# Side-chain requirements for a minibinder against the ISSoc2 resolvase

A protein surface that mixes hydrocarbon with charge sets a binder two competing tasks: it must shield the nonpolar groups from water without leaving the charged ones buried and unpaired. The site examined here, on the ISSoc2 resolvase from Nostocales, posed this problem. Its helices and adjoining loops presented leucine, phenylalanine and methionine alongside aspartate and glutamate.

The target sequence, which may represent one domain of the protein, was: MPVNYVPPRVAATRLGVSTKTLERWLEDGKIEGIFTQGGQRRYNLDSVIPVRRGNPADERVILLYARVSSRGQKNDLEQQIEFLTARYPDAEIITDIGSGLNFKRKGLQALLDRVLTNTCKLVVISGLELSPDAESLFYEMCNFHKCEIKKWEDLLKI

The starting design, a helical minibinder of 65 residues, was: SIDEEIRRVGLKHAKVVFKLLRIIEELDEKGYKEEAKEVKKERIELILLTFELLKLSNKIKKANQ

Predicted complex (target, then binder):
């Protein structure tokens, strides 16, 4: 089976990134690469999760996700929702009460369905709290669909 | 190490999740609406399994530190 190893400029052009970005991706394990015997770097384009083609018109929704760990924090959840809806009045809202590491919670599953079916242009999250690798994967899912992601804490910094 | 092997298996499952999008889109285009719904459901289960494997990998990594 042929392996699709290409020079850095070819990889940069096809992936839409700089060669410095490719070096960072290689260091982070996001792309596979080798050195030829002559010391030339080559990248395996088949090792990269595909970037989805752009959407023609961005009529997708803004989605707000908020979670607290227990019913005792329900007032905190309501305050977060009030803050977010004041900023995004037409956004859809998904909530969860429960541990962030309970992946069976219905809000998380709804969030994943909306992102994975390319229905969101922006997701604002509060309390997602997946493991670091799982959060990184969630961010890659959003990037695949050209869905912007923001943490509510970052909105407080304006 | 075993935590790294678990992580690699989980990430391979994630690649399948992305590939299933094309299949879902083709099923919808051809009018197989119920079949597309079934693949969407299995896709969600696959990513949830991936999250569980990544959580397990991290737990083992921390236990060995």
């Amino acid at each position: 089976m042929p392996v699709n190893y290409v020079p850095p400029r070819v990889a940069a052009t096809r992936l839409g990134v700089s060669t410095k970005t490719l070096e960072r991706w290689l260091e982070d394990g996001k792309i596979e690469g080798i050195f030829t015997q002559g010391g030339q770097r080559r990248y395996n384009l088949d090792s990269v999760i595909p970037v989805r083609r752009g959407n023609p018109a961005d009529e997708r929704v803004i989605l707000l996700y908020a979670r607290v760990s227990s019913r005792g924090q329900k007032n905190d959840l309501e305050q977060q929702i009030e803050f977010l809806t004041a900023r995004y009045p037409d956004a859809e809202i998904i909530t969860d009460i429960g541990s962030g590491l309970n992946f069976k919670r219905k809000g998380l599953q709804a969030l994943l369905d909306r992102v994975l079916t390319n229905t969101c242009k922006l997701v604002v999250i509060s309390g997602l709290e997946l493991s670091p690798d799982a959060e990184s994967l969630f961010y890659e899912m959003c990037n695949f669909h050209k869905c912007e992601i923001k943490k509510w804490e970052d909105l407080l910094k304006i | 190490s075993i935590d790294e092997e678990i992580r690699r298996v989980g990430l391979k499952h994630a690649k399948v999740v992305f590939k299933l999008l094309r299949i879902i889109e083709e099923l919808d285009e051809k009018g197989y609406k119920e079949e597309a719904k079934e693949v969407k459901k299995e896709r969600i289960e696959l990513i949830l399994l991936t999250f569980e494997l990544l959580k397990l990998s991290n737990k083992i990594k921390k236990a060995n530190q």

All structures and effects on binding described here came from computation, not experiment. Each variant was made from, and compared with, the best design up to that point, termed the template.

## 1. F51M

Binder residue F51, in helix 2, was changed to methionine. Its original contacts were unknown, because the starting design could not be placed reliably on the target. With F51M, predicted binding went down, and the template was kept. The variant's placement was also uncertain, so no contact could explain the decline.

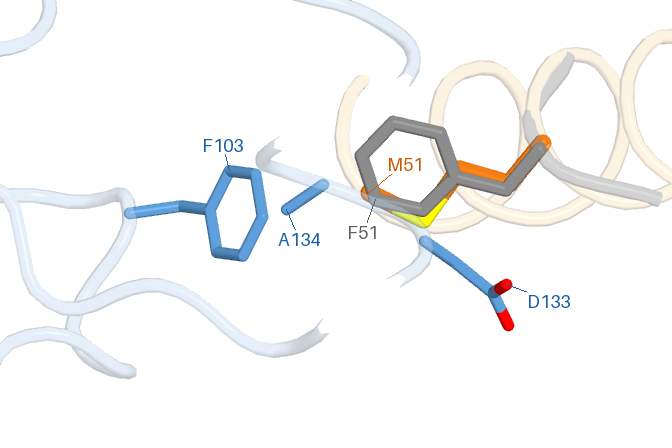
F51M near target F103, D133 and A134, with the earlier binder superposed on the new pose, the old side chain gray, the new one orange and target residues blue. Here and below, any dashes link polar atoms that lie close in one sampled model; the discussion ignores those that don't recur across predictions.

## 2. F51I

The same phenylalanine, still without defined partners, was changed to isoleucine. Introduced into the binder, F51I compromised the predicted affinity and was not retained. No reliable binding geometry emerged, although the two results together suggested that hydrophobicity alone could not replace the aromatic ring.

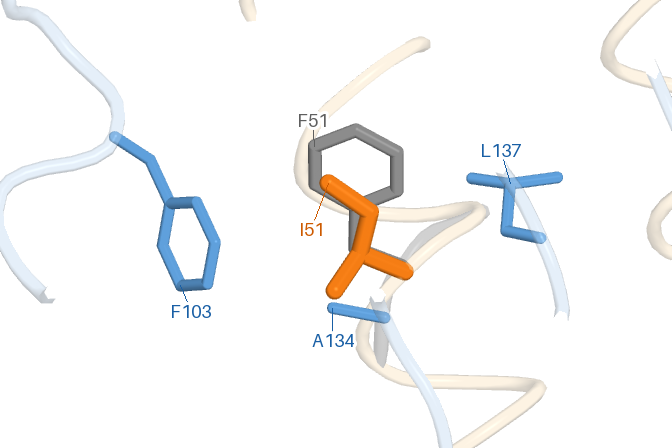
F51I near target F103, A134 and L137, with the earlier binder superposed on the new pose.

## 3. R7K and L54F

Binder R7 in helix 1 became lysine, and L54 in helix 2 became phenylalanine; neither had assignable contacts beforehand. The variant showed better predicted binding and became the template. The binder now adopted a well-defined position, with K7 forming a salt bridge to target D133 and F54 resting against target D133 and A134. Both the charge pair and the ring's broad face plausibly helped, but their contributions could not be separated.

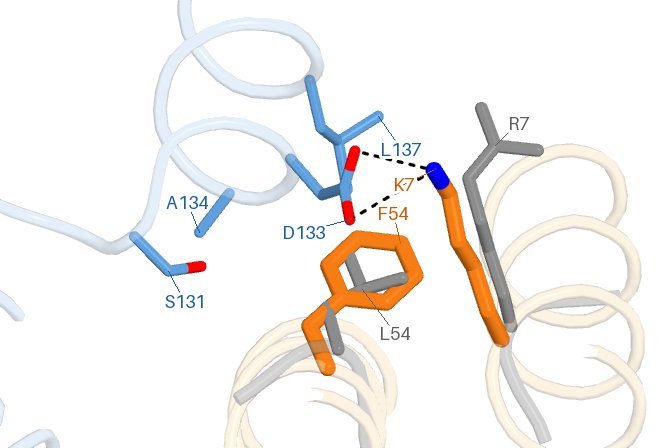
R7K and L54F beside target S131, D133, A134 and L137.

## 4. N58E

Binder N58, in helix 2, had no persistent contact with the target and was changed to glutamate. Predicted binding went up, and N58E was carried forward. The new carboxylate lay near target D133, where like charges should repel, so the contacts did not explain the gain. Glutamate favors helices more than asparagine does and may have stabilized the binder itself.

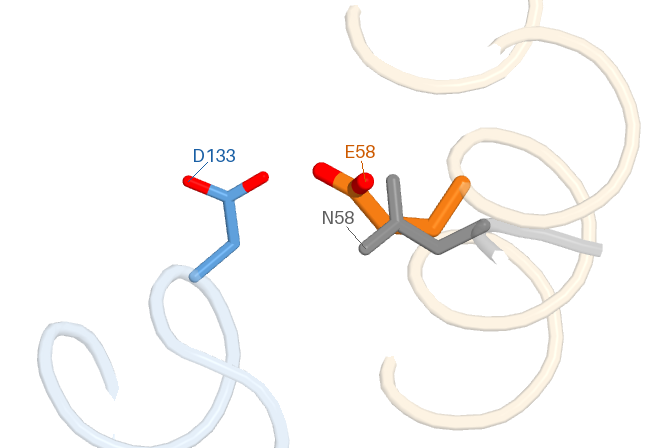
N58E and target D133.

## 5. K40R

Arginine replaced binder K40, a helix 2 residue that had not engaged the target consistently. The change gave an improved computed affinity and entered the template. R40 lay against target T117. Since the positive charge was preserved, the benefit probably arose from the longer reach or wider, planar end of arginine.

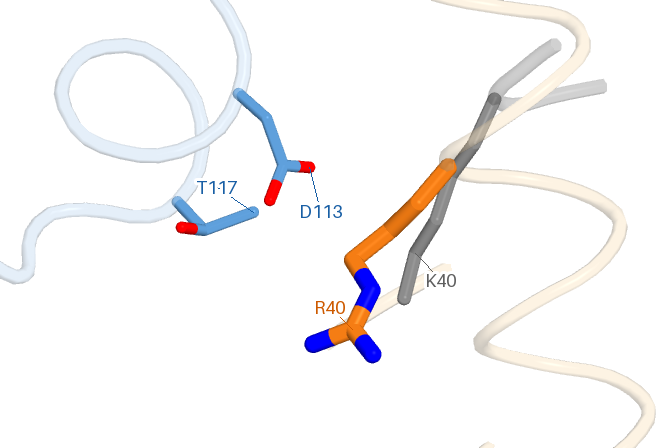
K40R with target D113 and T117.

## 6. R43A

Binder R43, in helix 2, had leaned on target L116 and hydrogen-bonded to its backbone. It was shortened to alanine. The R43A variant showed far better predicted binding and became the template.

A43 only grazed L116, but contacts shifted elsewhere. Binder L21 gained target L116 and F144, and binder R22 also reached F144, while binder V17, I47 and F51 lost contact with target L116, L137 and L112, respectively. The bulky, charged arginine had probably obstructed a better seating of the helices, at a cost greater than its hydrogen bond repaid.

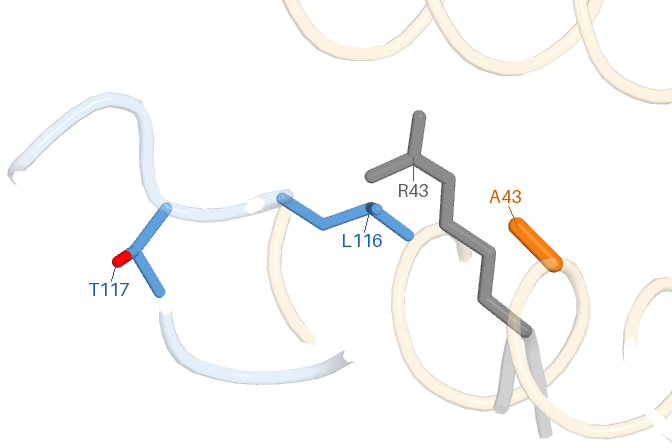
R43A beside target L116 and T117.

## 7. K55G

Binder K55, in helix 2, had rested on target loop residues L101 and F103, with a hydrogen bond to the L101 backbone. On its change to glycine, predicted binding stayed about level, and the template was kept. G55 merely brushed target S131, while binder L48, F54 and E58 gained contacts with target L108, L137 and P132, respectively. These may have offset the lost loop interactions.

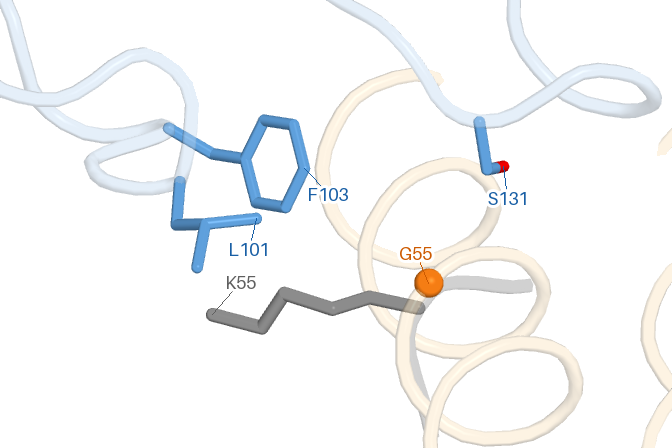
K55G with target L101, F103 and S131.

## 8. F18M

Methionine replaced binder F18 in helix 1, whose ring had touched target L137, E140, M141 and F144. The modelled affinity was essentially conserved, and the change was not adopted. M18 kept these partners except L137, which binder F51 also lost. Binder V17 and L21 gained target M141, however, and binder I44 gained target L116, suggesting that a flexible nonpolar residue allowed compensating packing.

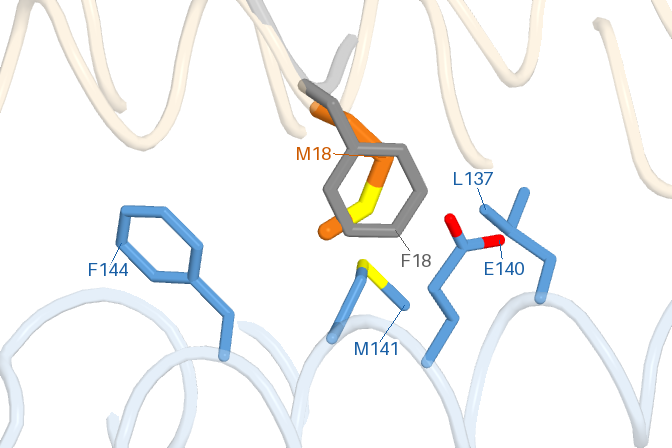
F18M against target L137, E140, M141 and F144.

## 9. L21W

Binder L21, which contacted target L116 and F144 from helix 1, was enlarged to tryptophan. The variant showed practically unchanged predicted binding, leaving the template in place. W21 additionally reached target V115, M141 and H145 and hydrogen-bonded to the L116 backbone. Binder E25 bonded to target H145 and binder L48 met target F103, but binder I47 lost L116. Accommodating the indole may have cost as much as the wider coverage returned.

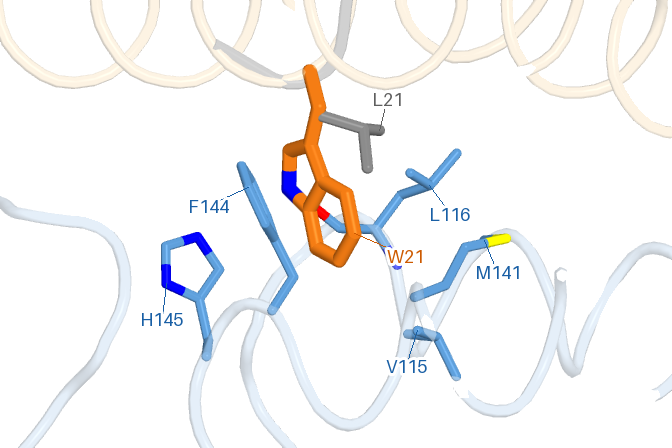
L21W among target V115, L116, M141, F144 and H145, with the earlier binder superposed on the new pose.

## 10. K7R

Binder K7, the helix 1 residue paired with target D133, was returned to arginine. Predicted binding held roughly steady, and lysine was retained. R7 made the same salt bridge, so either cation appeared adequate. This pointed indirectly to L54F as the source of the gain in variant 3, although the template had since changed.

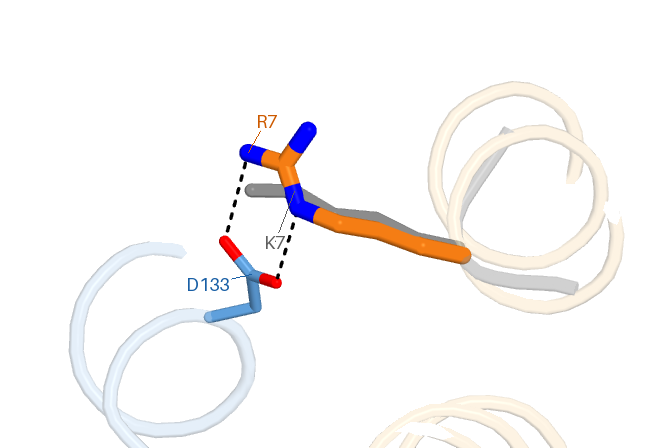
K7R and target D133.

## 11. L21K

Lysine was placed at binder position 21, where leucine had met target L116 and F144. The change compromised the computed affinity and was discarded. K21 kept both partners and hydrogen-bonded to the backbone of target V115; binder I44 gained L116, while binder F51 lost target L137. Given that tryptophan had been tolerated, the likely penalty was the partial removal of a charge from water among nonpolar neighbors.

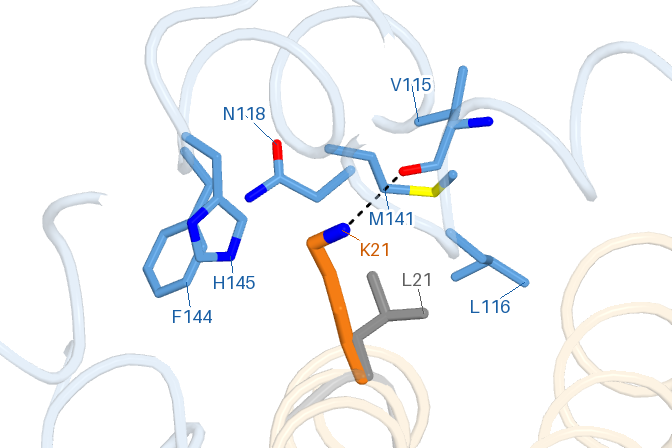
L21K near target V115, L116, M141 and F144, with the earlier binder superposed on the new pose.

## 12. F54R

Binder F54, which covered target D133 and A134 from helix 2, became arginine. The variant showed far poorer predicted binding and was rejected. R54 touched D133 and hydrogen-bonded to its backbone, but formed no salt bridge and lost A134. Binder K7 also ceased packing against D133, as did binder A14 against target L137. A polar bond apparently could not replace the ring's fit.

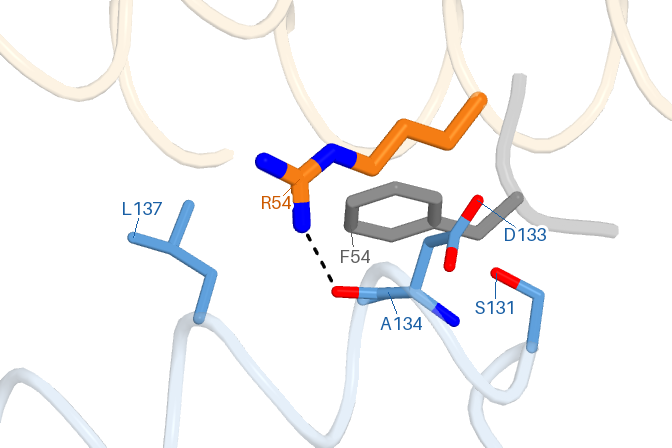
F54R with target S131, D133, A134 and L137.

## 13. F54I

The same binder ring over target D133 and A134 was changed to isoleucine. Predicted binding fell sharply, and F54 was kept. I54 touched both residues, so the identity of its partners did not account for the loss. Taken with the arginine result, this suggested a need for a flat aromatic face that a branched aliphatic group could not supply.

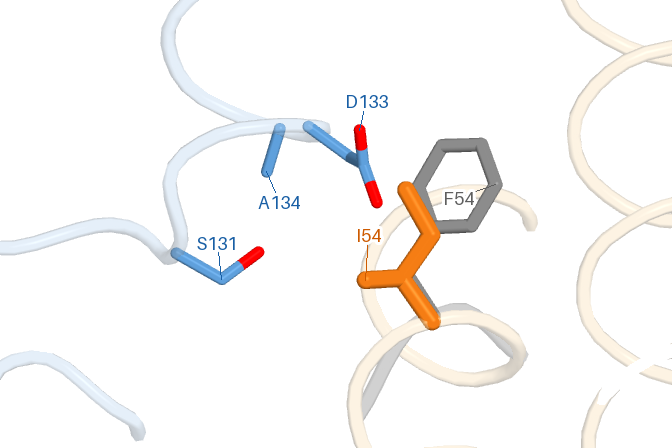
F54I with target S131, D133 and A134.

## 14. K7R and K55D

Binder K7, paired with target D133, became arginine, while binder K55, lying on target L101 and F103, became aspartate. Together the changes left the modelled affinity about the same, and neither was adopted. R7 preserved the salt bridge. D55 kept F103 but lost L101 and its hydrogen bond, and binder L48 gained target L108. As with glycine, the lysine at position 55 appeared dispensable.

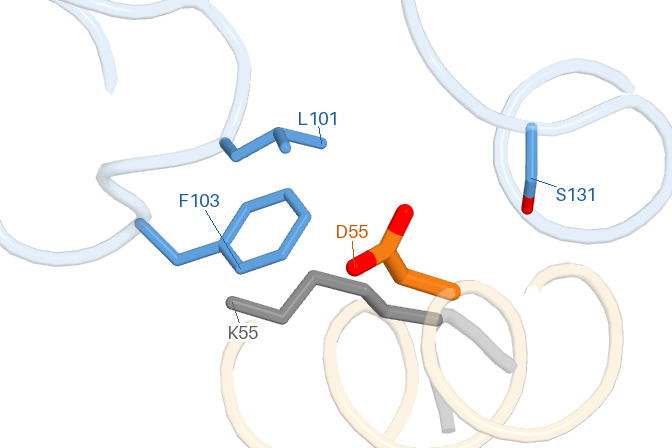
K55D beside target L101, F103 and S131.

## 15. A14G and F18W

In binder helix 1, A14 became glycine and F18 became tryptophan. Both had touched target L137, and F18 had also met E140, M141 and F144. The variant showed much poorer predicted binding and was set aside. G14 scarcely reached L137, W18 retained only E140 and F144, and binder F51 lost L137, although binder L48 gained target L108. Uncovering L137, loosening the helix with glycine or misfitting the larger ring could each have contributed.

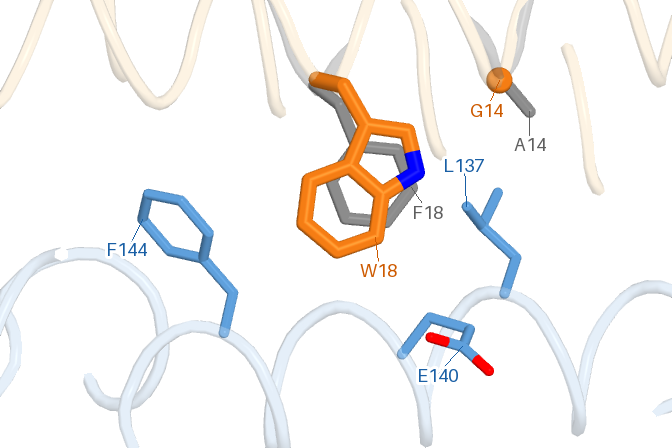
A14G and F18W near target L137, E140 and F144, with the earlier binder superposed on the new pose.

## 16. F51V

In the template, binder F51 sat among target F103, L130, A134 and L137. On its change to valine, predicted binding went down, and phenylalanine was retained. V51 reached only F103 and A134. Binder L48 gained F103, but binder A14 lost L137 and binder K55 lost its hydrogen bond to target L101. Consistent with the methionine and isoleucine results, this nonpolar hollow seemed best filled by a large ring.

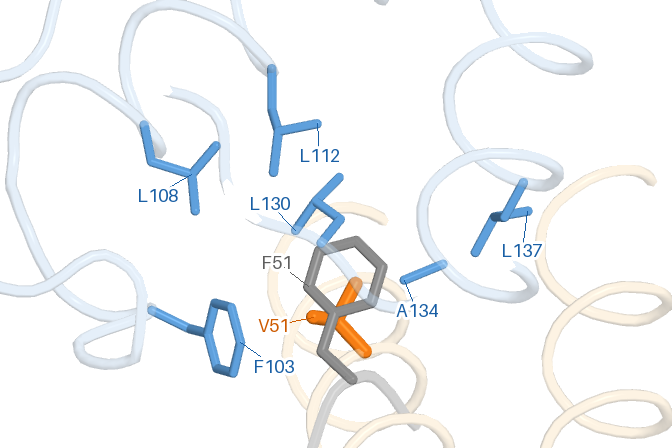
F51V among target F103, L108, L112, L130, A134 and L137.

## 17. K7I and F51S

Isoleucine replaced binder K7, the partner of target D133, and serine replaced binder F51, which had contacted target F103, L130, A134 and L137. The pair severely compromised the predicted affinity and was not kept. The binder could no longer be positioned with confidence. Removing both a salt bridge and a hydrophobic anchor was the probable cause, though the share of each was unresolved.

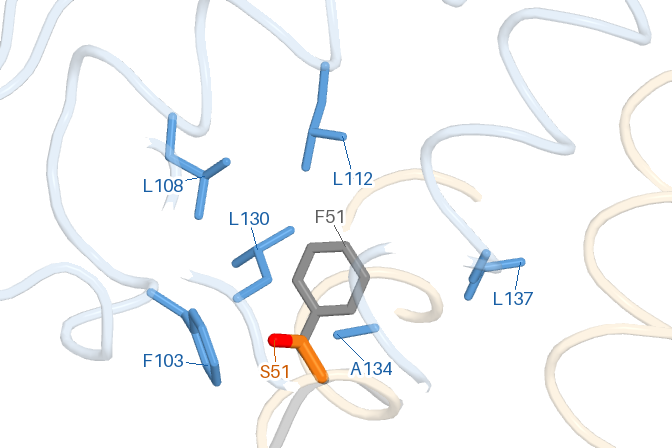
F51S near target F103, L130, A134 and L137, with the variant superposed on the template's pose.

## 18. E25A

Binder E25, in helix 1, had made only glancing contact with target F144 and was changed to alanine. The variant showed essentially unchanged predicted binding, and the template stood. A25 had no lasting partner, while binder L21 gained target H145. The position was probably too peripheral for its charge to matter much.

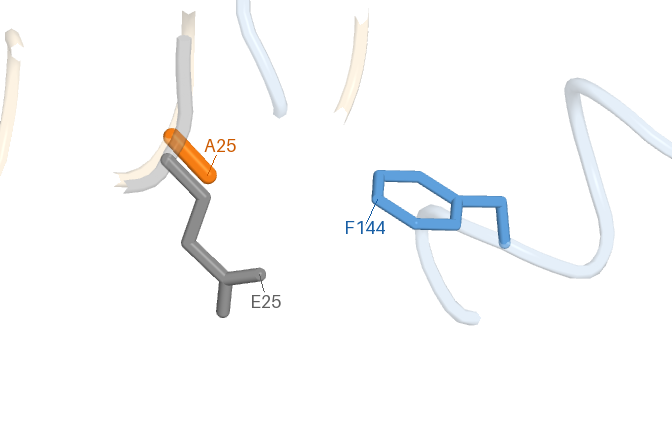
E25A and target F144.

## 19. I44P and I47Y

In binder helix 2, I44 became proline and I47 became tyrosine. I44 had contacted target L112 and D113, and I47 had contacted target L112, L116 and M141. Predicted binding dropped steeply, and both changes were discarded. No dependable model of the complex resulted. Proline may have disrupted the helix, and tyrosine may have crowded a nonpolar patch, but neither was tested alone.

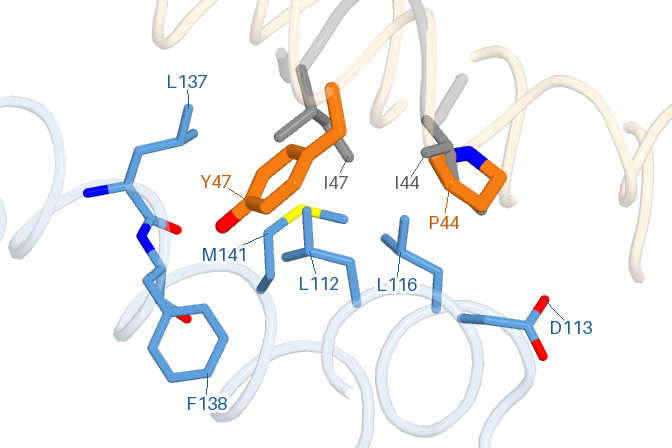
I44P and I47Y with target L112, D113, L116, L137, F138 and M141.

## The best design and the preferences of the site

The best design overall was variant 6, which carried R7K, K40R, R43A, L54F and N58E and was predicted to bind far better than the starting design.

Its sequence was: SIDEEIKRVGLKHAKVVFKLLRIIEELDEKGYKEEAKEVRKEAIELILLTFELFKLSEKIKKANQ

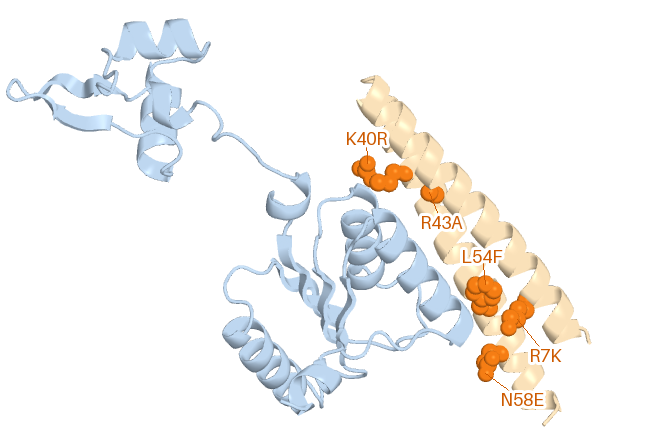
The whole final complex, with the target pale blue, the binder pale orange and side chains that differ from the start as orange spheres.

In this confidently modelled interface, the predictions favored phenylalanine at binder positions 51 and 54, the former among target F103, L130, A134 and L137 and the latter over target D133 and A134. Binder I44, I47 and L48 extended the nonpolar face around target L112, while binder A14, F18 and L21 together covered target L116, L137, M141 and F144. Positions 18 and 21 accepted methionine and tryptophan, respectively, without predicted benefit.

Around this core, the predictions favored a small residue at binder position 43, glutamate at 58 and arginine at 40, which in the final model formed a salt bridge with target D113. Either lysine or arginine at binder position 7 paired with target D133, whereas binder positions 25 and 55 tolerated the changes tried.

The predictions argued against aliphatic or polar replacements at 51 and 54, lysine at 21 and arginine at 43. Less certainly, because the changes came in pairs, they disfavored glycine or proline combined with larger rings on the contacting faces of the helices. Overall, they favored a close nonpolar fit with charges paired at its edge over additional hydrogen bonds that disturbed that fit.